# A minibinder against a Clostridium DUF2383 protein

The binder covered a mostly helical surface of a DUF2383 domain-containing protein from Clostridium. A polar stretch near the target's N-terminus lay beside its C-terminal helix and tail, which presented aromatic rings among basic side chains.

Target sequence: MDKKYIVNSLNELLQGIYIDINIFEDYIKHSKNEDVISQISKVRNDYQKHAYRICNIITDLGGNPIEIDNCVDINSYINIDATVIEKELLKKTCEAANNVLNLGCKLISDPNFINRESYTTINLMNKDYQKHINHIERYELYSSSFK

Starting binder, 68 residues: SKKEKELEEAKEKLRAIVDRGFAEFTVTSAEYDEAQKLMAQVEKLAPDDEKIMFALGIIQEMLDDYLQ

Here is the predicted structure of the unmutated complex.
Amino acid sequence: MDKKYIVNSLNELLQGIYIDINIFEDYIKHSKNEDVISQISKVRNDYQKHAYRICNIITDLGGNPIEIDNCVDINSYINIDATVIEKELLKKTCEAANNVLNLGCKLISDPNFINRESYTTINLMNKDYQKHINHIERYELYSSSFK
Amino acid sequence: SKKEKELEEAKEKLRAIVDRGFAEFTVTSAEYDEAQKLMAQVEKLAPDDEKIMFALGIIQEMLDDYLQ
């Protein structure tokens, strides 16, 4: 088992989760749809719990979890004008969630990623991510076709 | 037209239930039963509208998930 590989992989995943949390917070700040805000707030809270669990695993392995302030790839969302179209904001939250889901799926499928607690945590996270993505995408289909 | 008004009123009521169910990821049994009645009404009033029929399918899946 390569602790350095596992810690680096978990920090990559953690970076993705932090970027997603910032995107979700930007959506909540700029959206005018109270129903979607309520749902995205629940998603953001779940992602915060997953980030906490991953931080604990990294620390237990003797690594240093990255901090959220070091995640810089969200400038376009933080500065979104209030005139940004609601549908585009929601689509970006789904894209962000898919990126982390893909990372999580790659890790649990990697034969070199051997850590039981990480595997369990990432599987739970992947289920939450898939559920949230499906929930949002179905709402978009409904709202666009049932005007 | 009376039929067009009736359709739009049913759609508006159905949207209210579905949107609330989405926000909370739950609907009550009473809301589910009312939504079923509204969906049947919409289907009766616009049976040949393929967009509406597609949307009713999506709404059914959403409501089934929320009923739990």

The binder met this surface with helix 1, the following loop and helix 3. All structures were predicted, and each effect reported here comes from a model's assessment of the interface, unconfirmed by experiment. Every round mutated the best design so far and was judged against it.

## The ends of the patch and its basic edge

Round 1 made R15E and F25E. Binder Arg15 had rested on target Phe146, and binder Phe25 on target Lys131 and His135. The pair was predicted to boost binding and was kept. Glu15 touched Phe146 and Lys147, while Glu25 hydrogen-bonded to Gln39 and stayed against His135. Binder Asp19 gained a salt bridge to Lys147, though binder Glu24 lost one to Lys42. Acidic side chains plausibly suited these lysine-bordered sites.

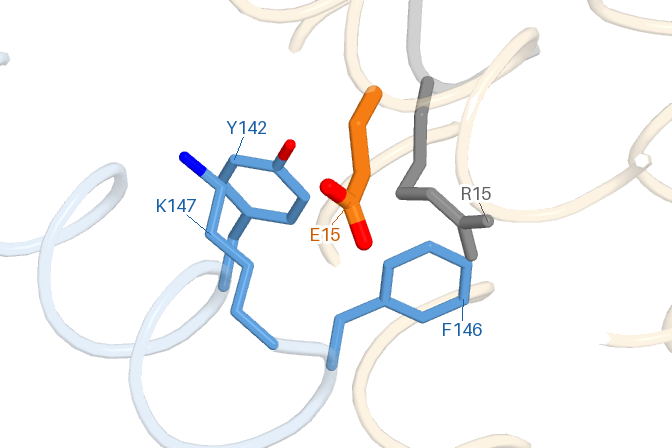
R15E near target Tyr142, Phe146 and Lys147, with the old side chain gray, the new one orange and target residues blue. Only one of the repeated predictions is pictured each time, with dashes for its possible hydrogen bonds; only those that persist from model to model count as bonds in the text.

Round 2 combined I58K and D65E. Binder Ile58 had lain against target Arg138, Leu141 and Tyr142, and binder Asp65 had formed a salt bridge with Arg138. The variant ranked higher and became the best design so far. Both new residues retained those partners, and binder Phe54 and Glu61 gained contact with Leu141 and Arg138, respectively. Lysine's long stem can pack while its charge stays in water, and glutamate's extra reach may have eased the salt bridge.

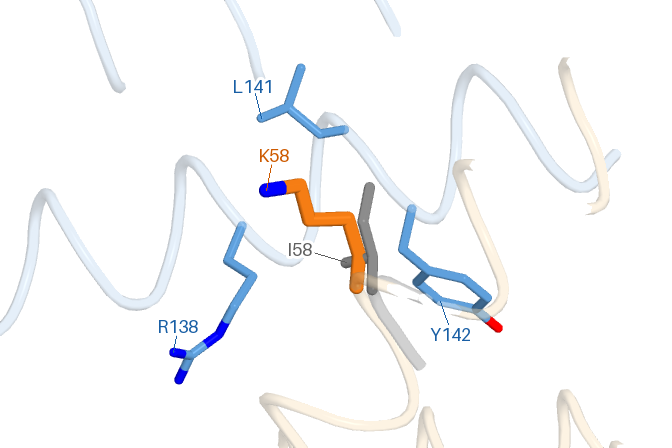
I58K beside target Arg138, Leu141 and Tyr142.

## Around target Asp35, Arg138 and His135

Round 3 introduced A23P and E61N. Binder Ala23 had touched target Asp35 and made a backbone hydrogen bond to Lys42, while Glu61 lay on Arg138. The model judged this design much less likely to bind. The replacements held the same contacts, but binder Asp19, Phe22 and Glu25 each lost some packing. Proline may have distorted helix 1, and asparagine removed a favorable charge near Arg138.

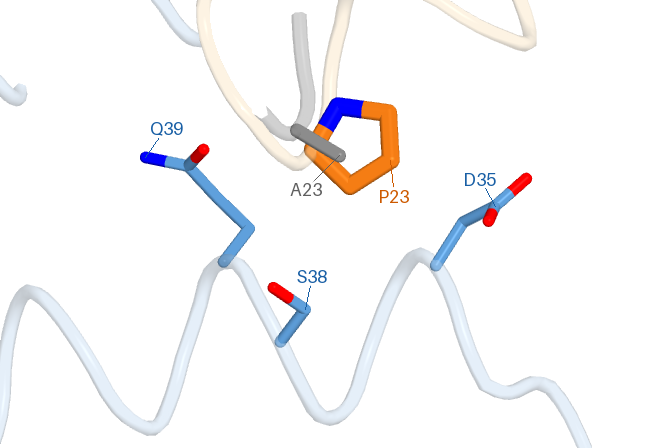
A23P with target Asp35, Ser38 and Gln39.

In round 4, K51F and E61L replaced binder residues that touched target Ser145 and Arg138, respectively. Predicted binding diminished sharply. Both hydrophobic side chains reached the same partners, but binder Lys58 came away from Arg138. These polar sites probably offered little burial in return for the lost charges.

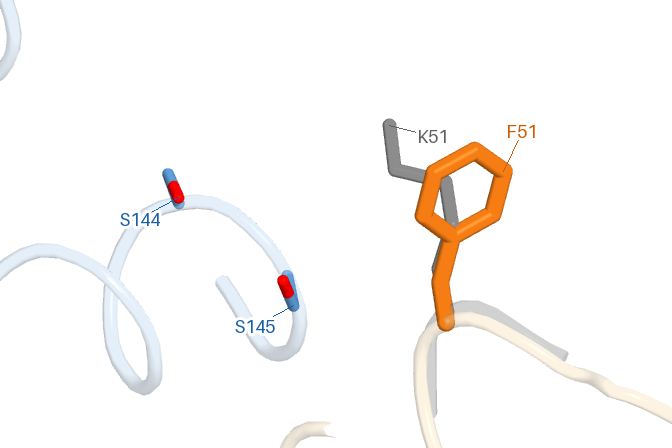
K51F next to target Ser144 and Ser145.

Round 5 tested E25N and Y66F. Binder Glu25 had hydrogen-bonded to target Gln39, and binder Tyr66 to His135. The result ranked lower. Asn25 bonded to His135 instead of Gln39, and Phe66, lacking a hydroxyl, could only lean on the histidine. Losing either original bond could explain the decline.

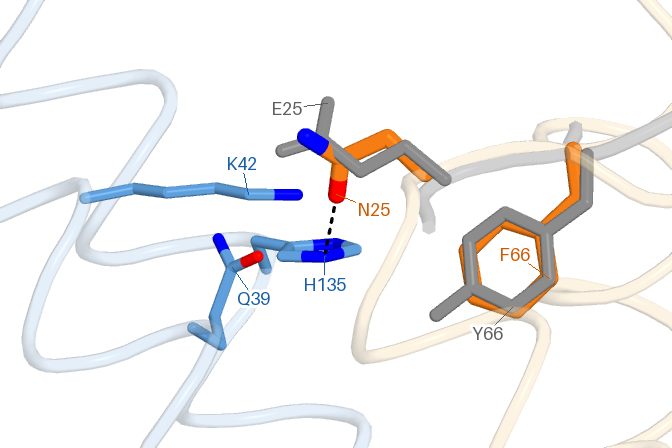
E25N and Y66F with target Gln39, Lys42 and His135.

Round 6 paired E24Q with M62V. Binder Glu24 had only grazed target Lys42, whereas binder Met62 spanned Arg138, Tyr139 and Tyr142. The mutations were predicted to destabilize the complex severely. Gln24 remained peripheral, and Val62 reached only Arg138. The short, branched valine was the likelier cause, since it left both tyrosines without the methionine's packing.

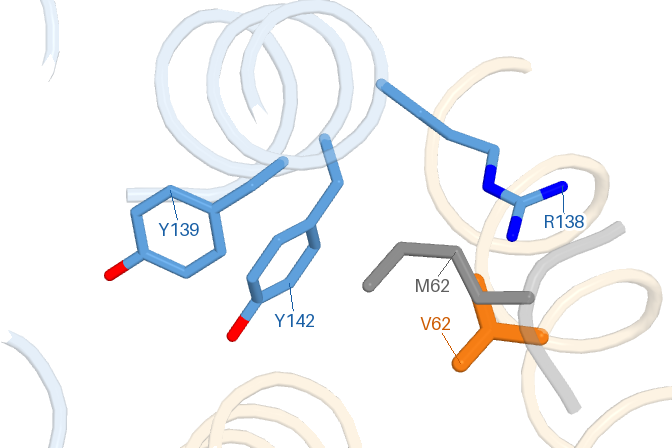
M62V facing target Arg138, Tyr139 and Tyr142.

Round 7 made F54L and E61I, at binder positions touching target Leu141 and Arg138, respectively. This variant ranked far lower. Leu54 left Leu141 and merely brushed Ser145. Ile61 stayed on Arg138, but Lys58 lost that contact, as it had with leucine at 61. Glu61 may have helped the two positive side chains lie together.

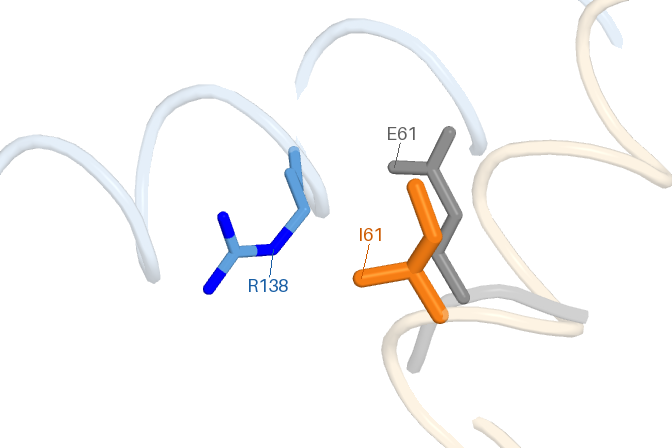
E61I beside target Arg138.

## Along the tyrosines to the target's tail

Round 8 brought in E15D and D19S. Binder Glu15 had touched target Phe146, and Asp19 had hydrogen-bonded to Tyr139 and Tyr142 despite lying near the like-charged Asp35. Binding was predicted to diminish. Asp15 bonded to Tyr142 and formed a salt bridge with Lys147, while Ser19 kept the bond to Tyr139. However, binder Ile52 lost Phe146 and Lys58 lost Leu141. That lost packing may have outweighed any relief from repulsion.

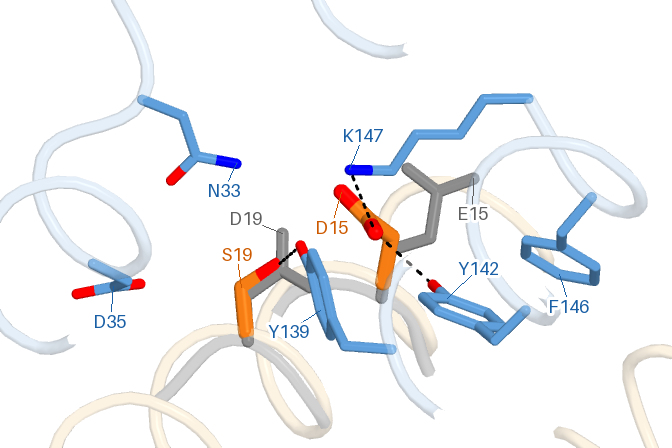
D19S and E15D among target Asn33, Asp35, Tyr139, Tyr142, Phe146 and Lys147.

Round 9 combined E25Q and A55Y. Binder Glu25 had contacted target Gln39 and His135, and binder Ala55 sat against Ser145 and Phe146. By the model, binding became far less likely. The binder could not be placed reliably, so no new contacts could be read. A tyrosine probably overfilled the alanine's space, though the lost charge at 25 may also have mattered.

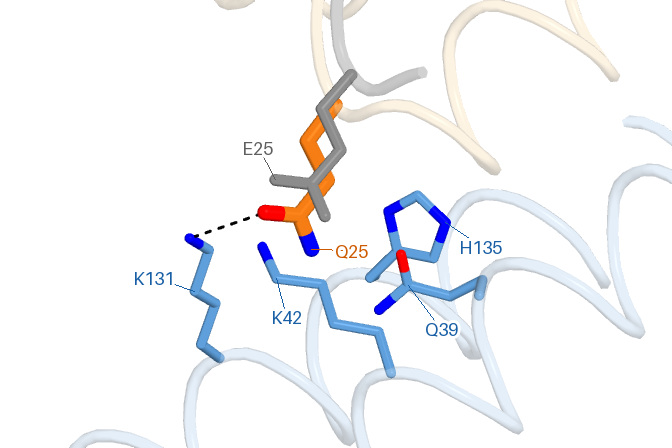
E25Q with target Gln39, Lys42, Lys131 and His135.

Round 10 made K11Q and V18I. Binder Lys11 had packed against target Phe146 and hydrogen-bonded to its backbone, and binder Val18 had touched Tyr142. The pair was predicted to stabilize the complex and was carried forward. Gln11 preserved the lysine's contacts without a positive charge near Lys147. Ile18 reached Tyr139 as well as Tyr142, and Ala55 gained contact with Tyr142, although Asp19 lost its bond there. Fuller packing around the tyrosines was a plausible benefit.

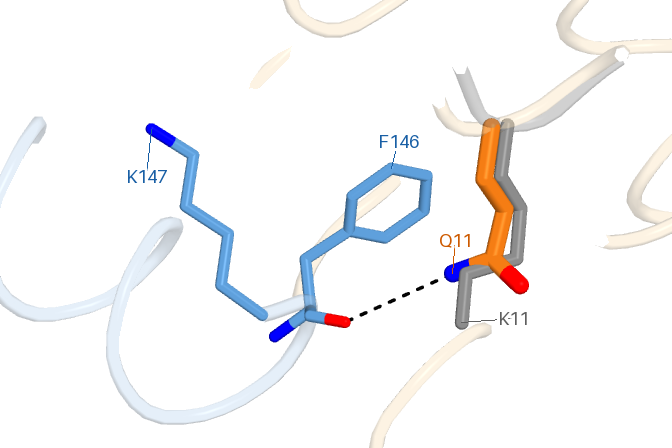
K11Q beside target Phe146 and Lys147.

In round 11, E15D was joined by R20D. Binder Glu15 had lain on target Phe146 and Lys147, and binder Arg20 had scarcely reached Asp35. The design ranked much lower. Asp15 retained its neighbors and bonded to Tyr142, but Asp20 put another negative charge beside Asp35, probably adding repulsion. On helix 3, Phe54 lost Leu141 and Lys58 lost Arg138.

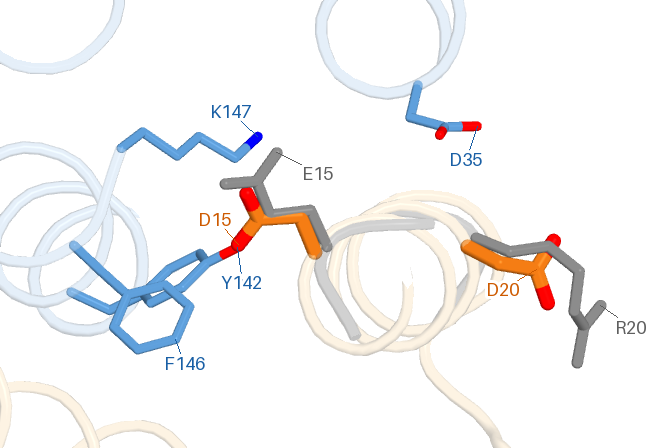
E15D and R20D with target Asp35, Tyr142, Phe146 and Lys147.

## The Ser145 corner and the central aromatic contacts

Round 12 introduced K51Y and A55G. Binder Lys51 had touched target Ser145, and Ala55 had nestled among Tyr142, Ser145 and Phe146. Predicted binding diminished greatly, and the model found no dependable arrangement of the chains. Glycine would remove a well-placed methyl group and could loosen the helix, while tyrosine may have fitted poorly at the polar rim.

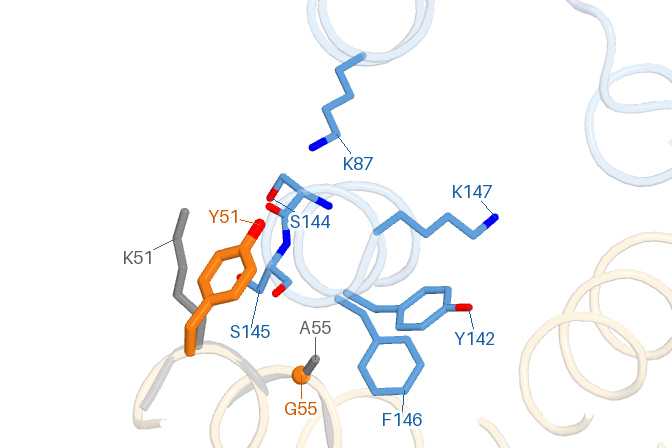
K51Y and A55G laid onto the earlier design's pose, with target Lys87, Tyr142, Ser144, Ser145, Phe146 and Lys147.

Round 13 tested A23H and K51S, at the binder alanine facing target Asp35 and Lys42 and the lysine on Ser145. The complex was predicted to be strongly destabilized. Ser51 still touched Ser145. His23 hydrogen-bonded to Asp35 and touched Ser38, and its backbone bond moved from Lys42 to Gln39. Binder Asp19 regained its bond to Tyr142 but lost Asn33 and Asp35. The larger ring may have displaced helix 1.

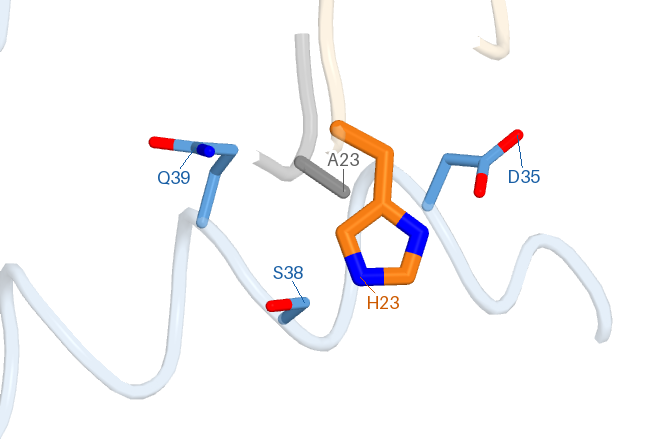
A23H with target Asp35, Ser38 and Gln39.

Round 14 paired E15D with K58R. Glu15 had touched target Phe146 and Lys147, and Lys58 had lain across Arg138, Leu141 and Tyr142. This design was far less likely to bind, by the model. Asp15 again bonded to Tyr142, while Arg58 kept Leu141 and Tyr142 but lost Arg138. Its bulkier charged group may have fitted poorly there, although the contacts hardly explained so large a drop.

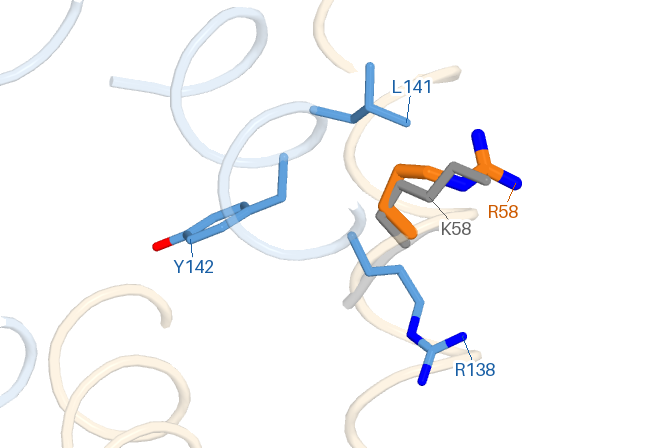
K58R beside target Arg138, Leu141 and Tyr142.

Round 15 made F22L and E25S. Binder Phe22 had sat among target Val36, Gln39, His135, Ile136 and Tyr139, with Glu25 bonded to Gln39 nearby. The variant ranked far lower, and its placement on the target was uncertain. Leucine probably underfilled the pocket, and serine lacked glutamate's reach and charge.

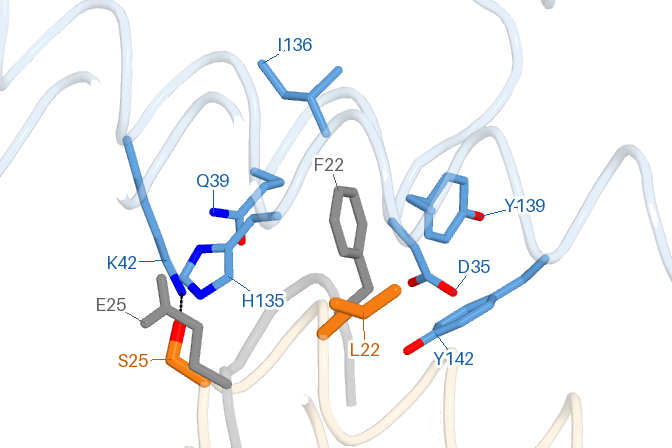
F22L and E25S with target Asp35, Gln39, Lys42, His135, Ile136, Tyr139 and Tyr142.

Round 16 combined A55Y and E61W. Ala55 had fitted against target Tyr142, Ser145 and Phe146, and Glu61 against Arg138. The model predicted a large loss of binding and gave no trustworthy docked structure. Crowding at 55 and removal of the acid at 61 were both plausible causes.

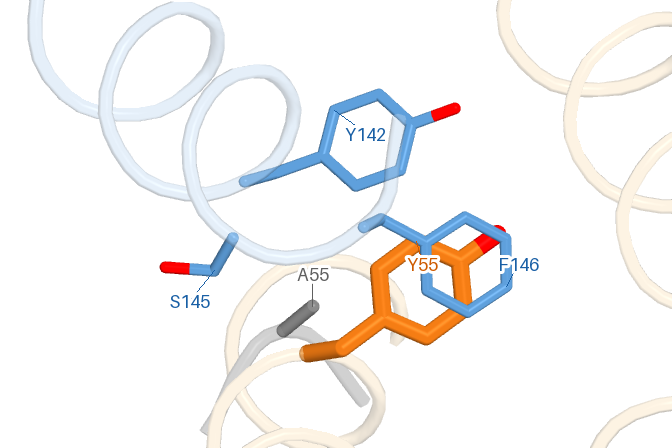
A55Y laid onto the earlier design's pose, with target Tyr142, Ser145 and Phe146.

## The whole interface

The best design overall came from round 10 and carried K11Q, R15E, V18I, F25E, I58K and D65E. It ranked far higher than the start, and its interface was predicted with confidence.

Final binder sequence: SKKEKELEEAQEKLEAIIDRGFAEETVTSAEYDEAQKLMAQVEKLAPDDEKIMFALGKIQEMLDEYLQ

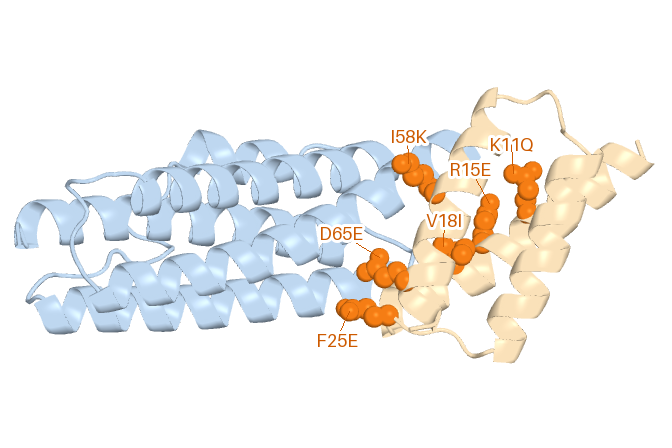
The final complex, with the target pale blue, the binder pale orange and side chains that differ from the start as orange spheres.

Mutations always came in pairs, so preferences at single positions remain inferences. The predictions favored a closely fitted hydrophobic center. Binder Phe22 filled the pocket between target Val36, Ile136 and Tyr139, while binder Ile18 and Met62 covered Tyr139 and Tyr142. Binder Leu14, Ile52 and Ile59 surrounded target Phe146, and binder Phe54 covered Leu141. Alanine suited binder positions 23 and 55, where every variant with a replacement ranked far lower.

Around this center, the predictions favored long polar side chains on the binder: Gln11 and Glu15 at the target's tail, Glu25 at Gln39, and Lys58, Glu61 and Glu65 around Arg138. They also favored retaining binder Asp19 near target Tyr139 and Lys147, Lys51 at Ser145, and Tyr66 with its hydroxyl at His135.

They disfavored designs that shrank binder residues 22, 54 or 62, removed the acid at 25 or 61, or added one at 20 beside target Asp35. Asp15 gained a hydrogen bond each time it appeared, yet all those designs ranked lower, so an extra bond alone was a poor guide to predicted binding.